# Minibinder mutations against a multiubiquitin domain-containing protein

The target is a multiubiquitin domain-containing protein from Bradyrhizobium.

Target sequence: MAIDILEAEGSGHSHLVKVKVNEHPVKLLPPHQTGEQIKIAAMEQGVEIDKHYSLDLVLDDGTHHRIEDGERVELHDHMVFVARKPEHIVVVTVNEQPVSLKGHSATGSEIKAAAIAQGVAIQSNFVLQEELPNGTSRIVGDNDVVHLREHLRFTAIAPDDNS

Starting binder sequence: SEEEAEQDEEILEYFVGLIPYYETEEQFASFLGSYVLEHANYYGDPEATRRLAAVFRRALAVFIARRAQ

Structure prediction before any mutation:
């Protein structure tokens, strides 16, 4: 069958590209869309996500590039995106430094481990305390579970008899 | 052409499907307008851009009509 030049011209600028979002086919209008626009289009086309999901572009080598909601992405056929329910991320403070925690709860030991991993100058044997809004504080033991909320404040101090 | 009209209808359906995700006419119009500008800058094809703009005006008219309900 001979290839029709007219068909090639008709495909240049007015065709939706076909990509995958969470293994579902999704059509997108080139040349660019933001991460938010890609998620909206996917939702409209039946992908079970919402606008708060994270979005990654899967690169040819299999690595993921996180696409921010306002980041413009040049669209090509056969691109593969993965949208994931956001990790529930809460930012607290430990010794006045921000610490990001995943999930809806964390134990005292997990809070200290996250703080250490994020550069807070404490050790795992420090005593963790939560500062409460009423001006009091409470000790958070290593196995005590804390319900995570934004703006929780903790202090971690060296134990007195650890010498 | 018939193929071009079919493509335009597909794009119209694409944008009409997005209407519920925009609260106001201004938000939707801004979204559509950014596409026309981007298309013009990216492709440099005034005829294709004019066709896209016509499709967007149709999509905006649908938005307005639905919100007047």
């Amino acid at each position: 069958m001979a290839i029709d030049i007219l068909e090639a011209e008709g495909s240049g600028h007015s065709h939706l590209v076909k990509v995958k979002v969470n293994e579902h086919p999704v059509k997108l209008l080139p040349p660019h869309q933001t991460g938010e626009q890609i998620k909206i289009a996917a939702m409209e086309q039946g992908v079970e996500i919402d606008k708060h999901y994270s979005l990654d572009l899967v690169l040819d080598d299999g690595t993921h590039h996180r696409i921010e909601d306002g980041e413009r992405v040049e669209l090509h056929d056969h691109m593969v995106f993965v949208a994931r329910k956001p990790e529930h991320i809460v930012v607290v403070t430990v010794n006045e430094q921000p610490v990001s925690l995943k999930g809806h709860s964390a134990t005292g030991s997990e809070i200290k481990a996250a703080a250490i991993a994020q550069g807070v100058a404490i050790q795992s044997n420090f005593v963790l305390q939560e500062e409460l809004p009423n001006g009091t504080s409470r000790i958070v033991g290593d196995n005590d579970v804390v319900h995570l909320r934004e703006h929780l404040r903790f202090t971690a101090i060296a134990p007195d008899d650890n010498s | 052409s018939e193929e071009e009209a079919e493509q335009d209808e597909e794009i119209l359906e694409y944008f009409v499907g997005l209407i519920p995700y925009y609260e106001t006419e201004e938000q939707f119009a801004s979204f559509l307008g950014s596409y026309v500008l981007e298309h013009a800058n990216y492709y440099g094809d005034p005829e294709a851009t004019r066709r896209l703009a016509a499709v967007f005006r149709r999509a905006l008219a649908v938005f307005i009509a639905r919100r007047a309900q």

Every structure and outcome here is a computational prediction, and none has been measured in an experiment.

1. With the starting binder as the reference, what do Phe31Glu, Glu38Phe and Leu52Phe do? They give a better predicted binder, which becomes the reference. Binder Glu31 and Ser34 gain hydrogen bonds to target Gln37, and Phe52 rests on target Leu29, which leucine hardly reached. Phe38 trades a hydrogen bond to target His32 and a salt bridge to target Arg72 for packing against both, along with Gln33 and Thr34. Any of these changes may contribute.

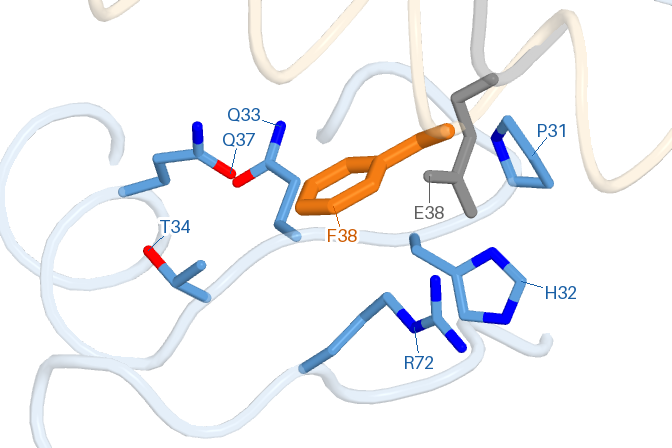
Glu38Phe, with the old side chain in gray, the new in orange, and target residues including His32 and Arg72 in blue. The close-ups each come from a single predicted structure, whose polar contacts are dashed; a bond that most other predictions lack is treated as absent in the text.

2. How does a candidate with Gly17Asn, Glu31Gln and Tyr42Asn compare? It is a poorer predicted binder. Asn17 adds contact with target Glu44, but Gln31 lacks the hydrogen bond to target Gln37. The short Asn42 only grazes target Pro31 and His32 and loses tyrosine's hydrogen bond to target Glu74. The losses at either site could explain the decline.

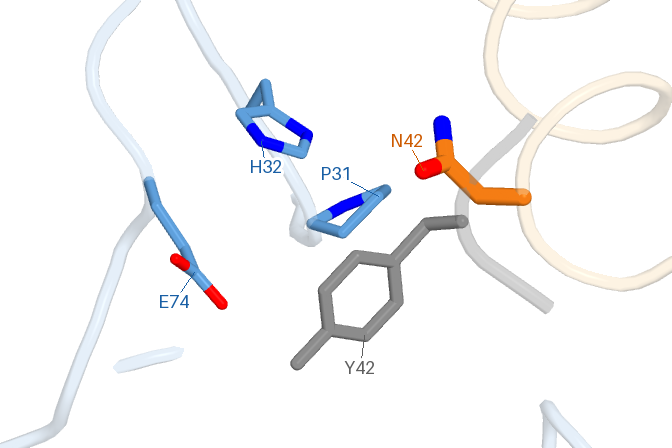
Tyr42Asn beside target Pro31, His32 and Glu74.

3. What happens with Glu31Phe alone? Predicted binding is poorer, so the reference keeps Glu31. The ring still lies against target Gln37 but cannot hydrogen bond to it, and binder Ser34 loses its bond there too. In this background, polar contact with that target amide appears to help.

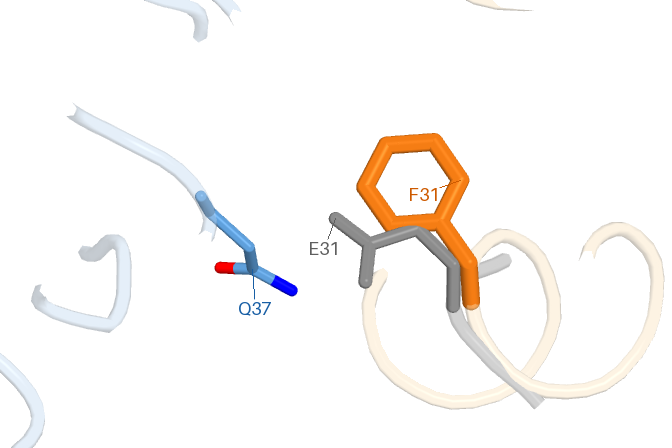
Glu31Phe next to target Gln37.

4. What is the effect of Tyr35Asn? The candidate is a better predicted binder and takes over as the reference. Asparagine keeps the hydrogen bond to target Gln33 while giving up the ring's packing on target Leu29, Gln33 and Gln37. Hydrogen bonds elsewhere disappear, including that from binder Glu31's side chain to target Gln37. The contacts do not explain the gain.

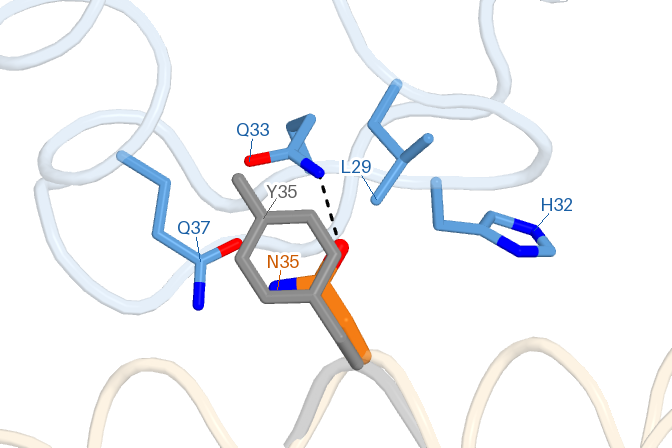
Tyr35Asn among target Leu29, His32, Gln33 and Gln37.

5. Where do Glu3Tyr, Glu10Phe and Tyr14Trp leave the design? It becomes a far poorer predicted binder, and no reliable complex is modelled. In the reference, Glu10 hydrogen bonds to target Ser14 and the His15 backbone, Tyr14 sits against target Leu16, Leu28 and Leu29, and Glu3 has no stable contact. The bulkier side chains at 10 and 14 may not fit, though their contacts are unknown.

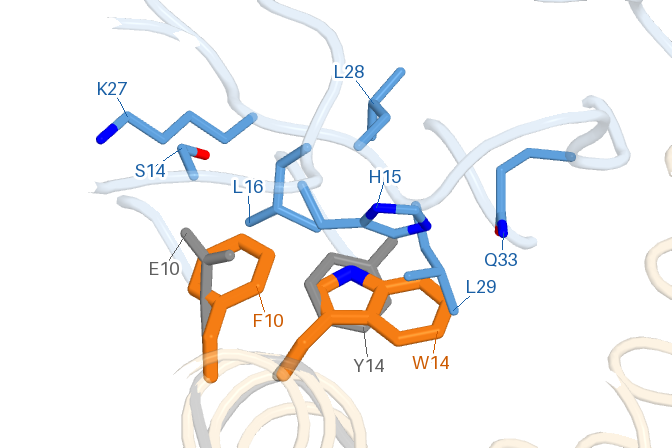
Tyr14Trp and Glu10Phe laid onto the reference pose, near target Ser14, Leu16, Leu28 and Leu29.

6. How do Ile11Val, Leu18Arg and Phe38Leu fare together? The result is a much poorer predicted binder. Val11 still meets target Leu29, although binder Phe52 no longer does. Leu38 touches target Pro31 instead of His32, Thr34 and Arg72. Arg18 hydrogen bonds to the backbone of target Gln37 but brings a charged side chain against the nonpolar target Ile40 and Ala41, a plausible cost that is not tested separately.

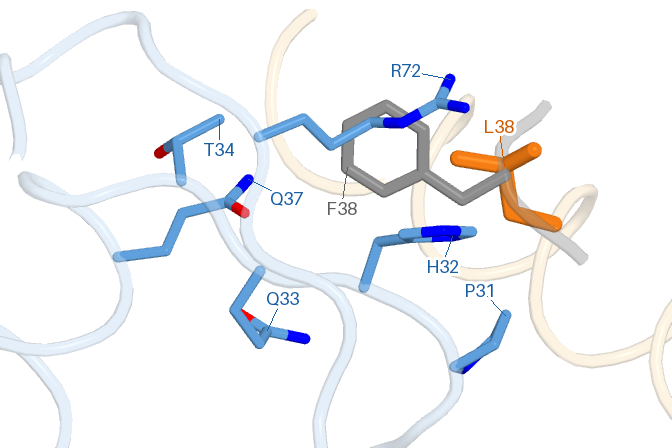
Phe38Leu with target Pro31, His32, Thr34 and Arg72.

7. What follows from Gln7Val, Phe38Met and Tyr42Thr? This candidate is a poorer predicted binder. Val7 loses the hydrogen bond to the backbone of target Ser11, while Met38 retains packing on target His32 and Arg72. Thr42 reaches only target Pro31, leaving His32 and Glu74. As in candidate 2, shortening residue 42 may be part of the cost.

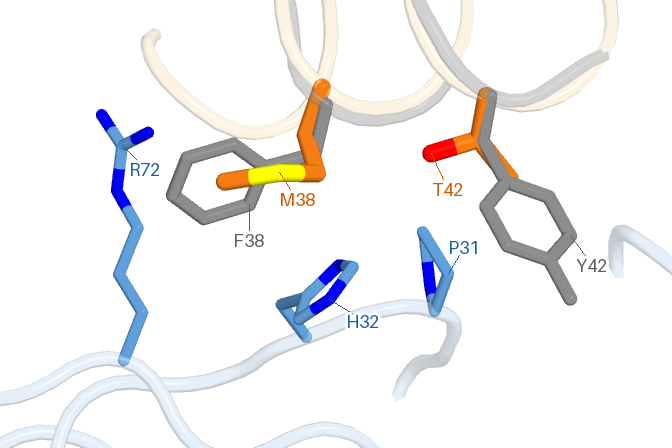
Phe38Met and Tyr42Thr near target Pro31, His32 and Arg72, with the old binder laid onto the new pose.

8. What do Glu31Phe, Phe38Ser and Phe56Ala do in combination? They make a better predicted binder, and all three enter the reference. Ser38 replaces the ring's broad packing with contact at target Pro31 and a hydrogen bond to target His32. Residue 56 has no stable target contact before or after. Phe31 lies against target Gln37 and removes a negative charge near target Glu36. Glu31 has already lost its side-chain hydrogen bond, so replacing it may cost less than in candidate 3, but no single mutation can take the credit.

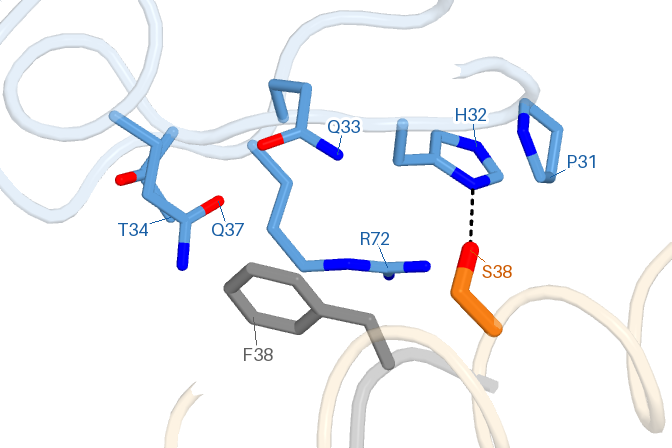
Phe38Ser beside target Pro31, His32 and Arg72.

9. How does the design respond to Phe15Leu, His39Tyr and Pro46Glu? Predicted binding is about the same, and the reference stands. Leu15 largely withdraws from target Leu29, whereas Tyr39 packs against target His13 and hydrogen bonds to its backbone. Residue 46 stays out of steady contact. The changes may offset each other, or each may matter little.

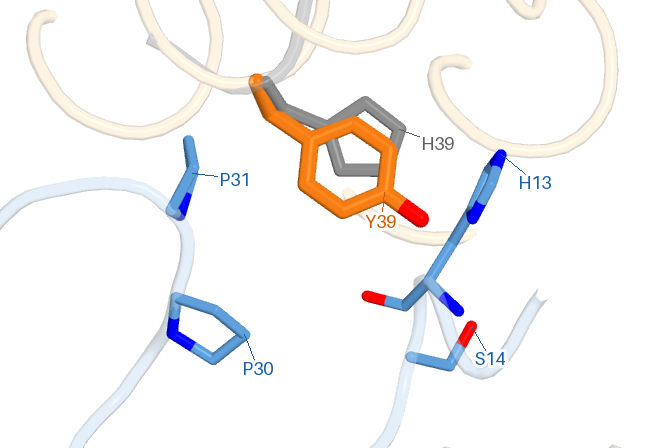
His39Tyr near target His13, Ser14, Pro30 and Pro31.

10. What does Arg51Lys do by itself? It yields a comparable predicted binder and is not kept. Neither positively charged side chain has a lasting contact with the target, which probably explains the indifference.

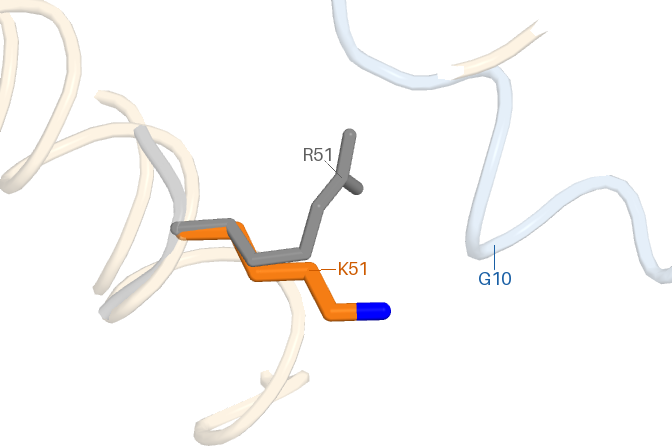
Arg51Lys shown with target Gly10.

11. How does Leu18Phe compare with the reference? The two are about level as predicted binders, so leucine stays. The ring keeps contact with target Ile40 and exchanges target Glu44 for Gln37 and Ala41. This helical surface seems to accept either hydrophobic shape.

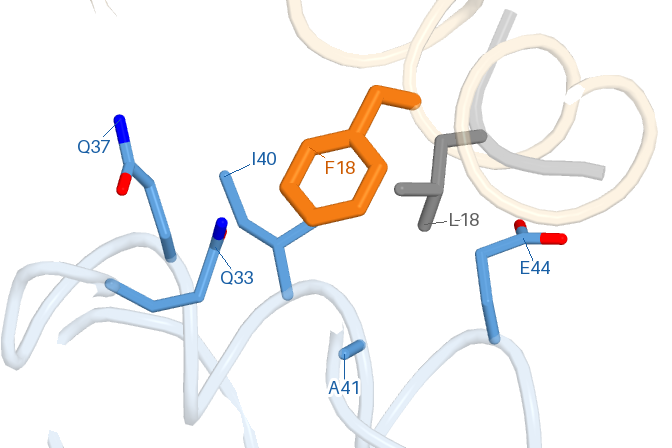
Leu18Phe among target Gln37, Ile40, Ala41 and Glu44.

12. What comes of Leu18Asp, Tyr42Phe and Tyr43His? A far poorer predicted binder results. Asp18 puts a negative charge against target Ile40 and close to the like-charged Glu44. Without a hydroxyl, Phe42 loses the hydrogen bond to target Glu74 and touches only Pro31. His43 gives up tyrosine's packing on target His13 and Pro31. Each is a plausible penalty, and their shares cannot be separated.

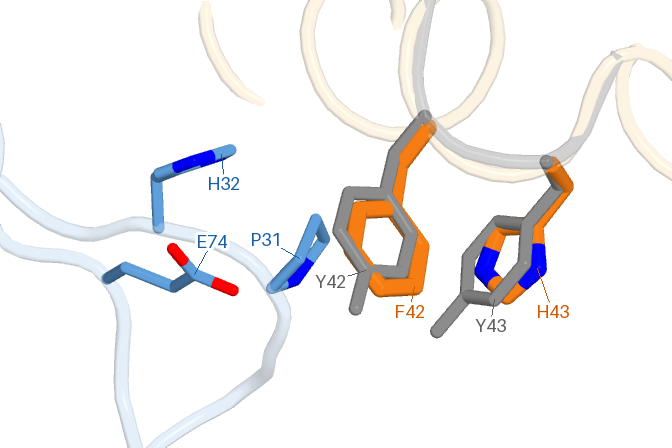
Tyr42Phe and Tyr43His near target Pro31, His32 and Glu74, with the old binder laid onto the new pose.

13. What is the outcome of Glu10Asp? Predicted binding hardly moves, and Glu10 remains. The shorter acid only brushes target Leu16, while binder Ser38 gains a hydrogen bond to target Arg72. Close packing from position 10 appears dispensable.

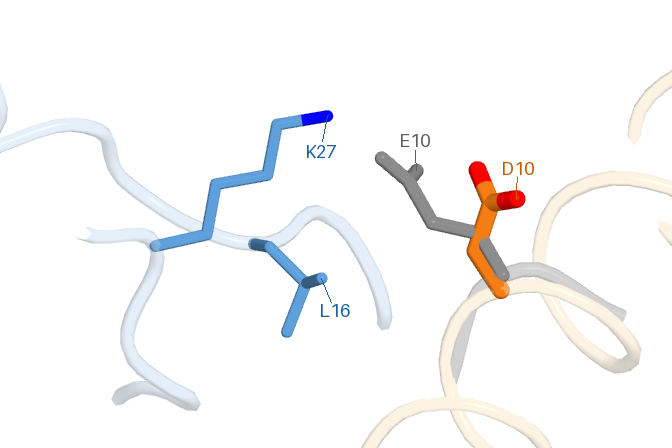
Glu10Asp beside target Leu16 and Lys27.

14. How does His39Tyr fare on its own? It gives a similar predicted binder and is set aside. Histidine skims target His13 and Pro31, and tyrosine skims only Pro31, without the hydrogen bond seen in candidate 9. That bond therefore seems an unreliable feature of this mutation.

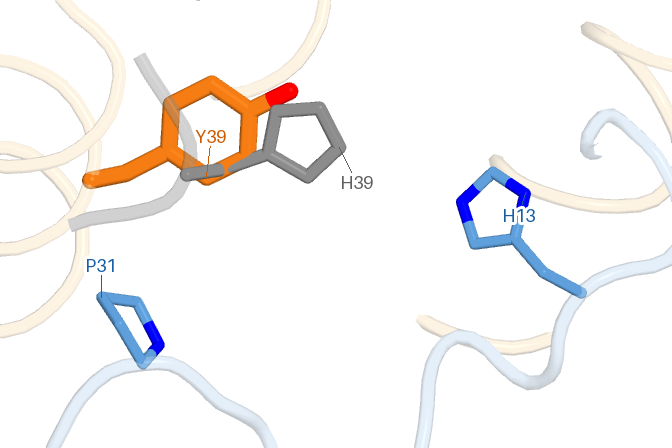
His39Tyr with target His13 and Pro31.

15. What happens with Phe31Tyr, Asn35Thr and Ser38Tyr? Together they make a poorer predicted binder. Tyr31 preserves contact with target Gln37. Thr35 touches target Leu29 but drops the hydrogen bond to target Gln33, and Tyr38 spreads over target Pro31, His32 and Arg72 without serine's hydrogen bond. The added packing may not repay the lost polar contacts.

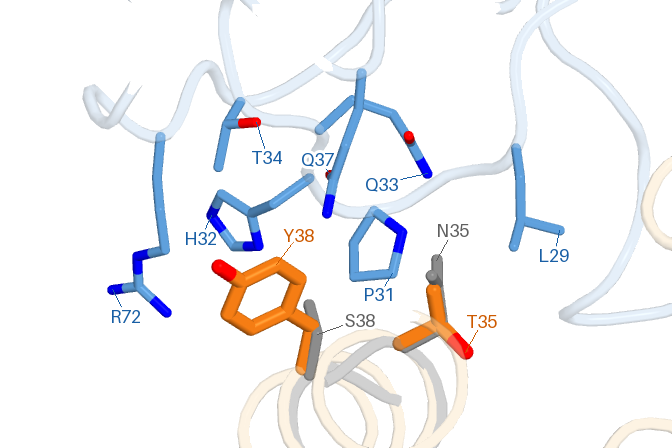
Ser38Tyr and Asn35Thr near target Leu29, Pro31, His32, Gln33 and Arg72.

16. Where does a candidate with Gln7Glu, Ser34Asp and Ser38Leu stand? As a predicted binder it roughly matches the reference, which is retained. Glu7 keeps the hydrogen bond to target His15, Asp34 loses a marginal contact with target Gln37, and Leu38 leaves target Pro31 and His32 for Arg72. Tolerance of Leu38 here suggests that the large decline in candidate 6 involves its other mutations or its different background.

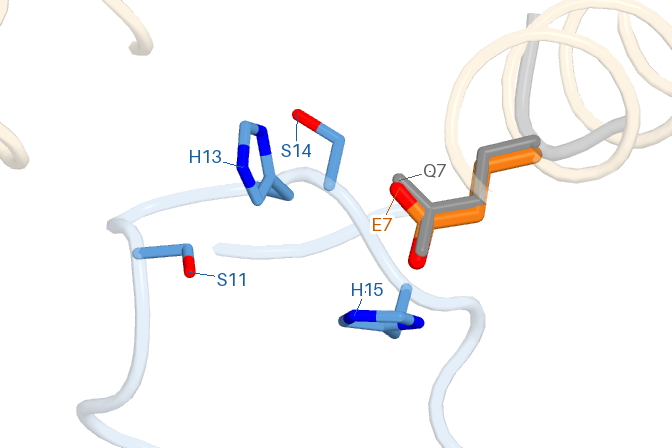
Gln7Glu beside target Ser11, His13, Ser14 and His15.

17. What is the effect of Gln7Asn, Phe31Leu and Arg51Lys? The candidate is neither a better nor a poorer predicted binder and is not carried forward. Asn7 hydrogen bonds to target Ser11 instead of His15, Leu31 maintains packing on target Gln37, and Lys51 reaches target Gly10. Position 31 apparently does not need a ring.

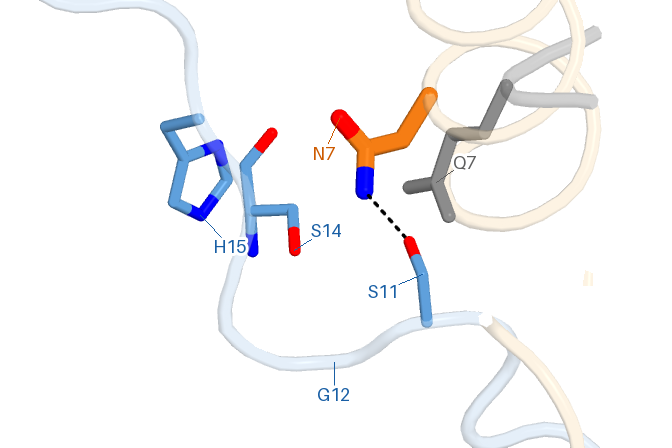
Gln7Asn near target Ser11, Gly12, Ser14 and His15.

18. How do Glu10Asp, Tyr14Leu and Tyr21Arg affect the design? They produce a far poorer predicted binder whose placement on the target is uncertain. In the reference, Tyr14 covers target Leu16, Leu28, Leu29 and Ala41, and Tyr21 lies across target Ile40, Met43 and Glu44. Since Glu10Asp alone is neutral, losing one or both rings is the likelier cause.

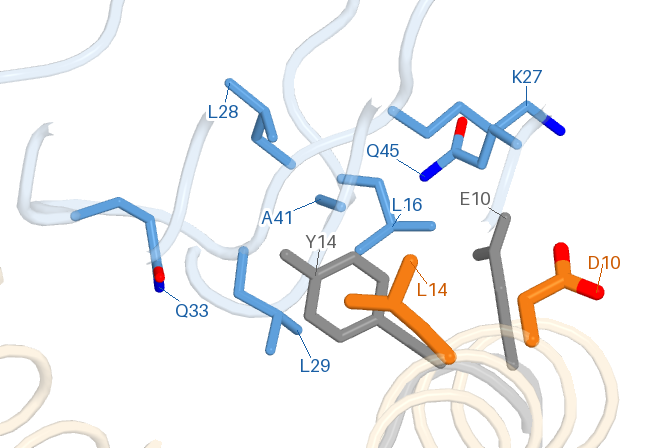
Tyr14Leu and Glu10Asp laid onto the reference pose, near target Leu16, Leu28, Leu29 and Ala41.

19. What do Tyr14Phe, Gln27Glu and Ser38Asp do? They leave predicted binding about the same, and the reference holds. Phe14 keeps all of tyrosine's packing partners, suggesting that the hydroxyl is unnecessary. Residue 27 has no stable contact in either form. Asp38 hydrogen bonds to target His32 and adds a salt bridge to target Arg72, with no net benefit in this combination.

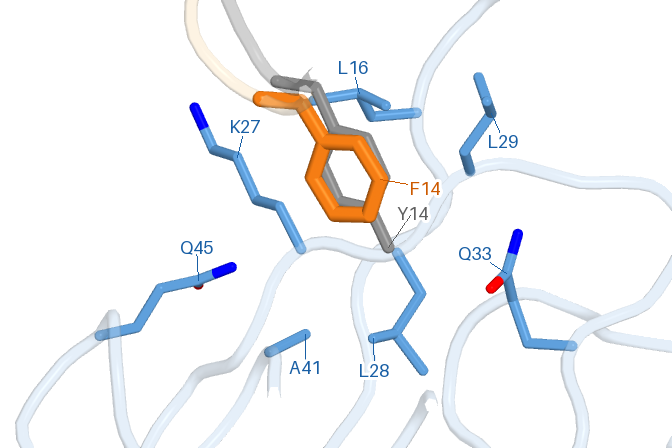
Tyr14Phe among target Leu16, Leu28, Leu29 and Ala41.

Candidate 8 is the best of the series and a far better predicted binder than the start. It carries Tyr35Asn, Glu38Ser, Leu52Phe and Phe56Ala, with position 31 back at phenylalanine.

Final binder sequence: SEEEAEQDEEILEYFVGLIPYYETEEQFASFLGSNVLSHANYYGDPEATRRFAAVARRALAVFIARRAQ

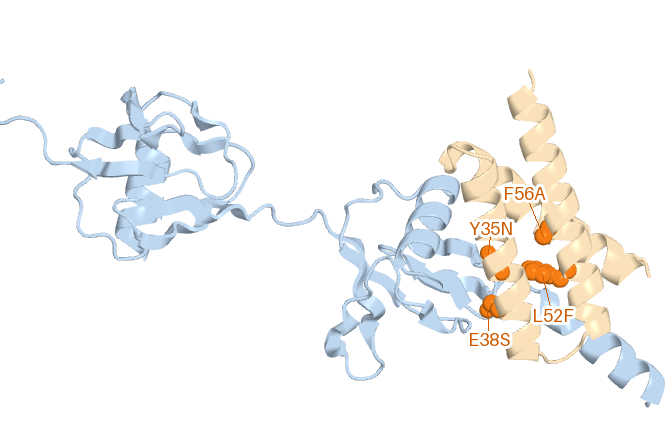
The final complex, with the target in pale blue, the binder in pale orange and side chains that differ from the start as orange spheres.

The predictions favor a hydrophobic face on the binder's first helix. Ile11, Tyr14 and Phe15, joined by Phe52 from the third helix, gather around target Leu29, while binder Leu18 and Tyr21 cover target Ile40 and its neighbors. Position 14 accepts tyrosine or phenylalanine, and position 18 accepts leucine or phenylalanine.

On the second helix, they favor Asn35 for a compact hydrogen bond to target Gln33, Tyr42 to span target Pro31, His32 and Glu74, and Tyr43 against target His13 and Pro31. Position 38 is more permissive, with serine, aspartate and leucine appearing in comparable designs. Position 31 depends on context: glutamate is preferred while its side chain bonds to target Gln37, and phenylalanine or leucine serves in the final background.

The predictions argue against a charge at binder position 18, tryptophan or leucine at 14, arginine at 21, and replacing the tyrosines at 42 and 43. Each of these warnings comes from candidates with several mutations, so the blame on any one residue remains an inference.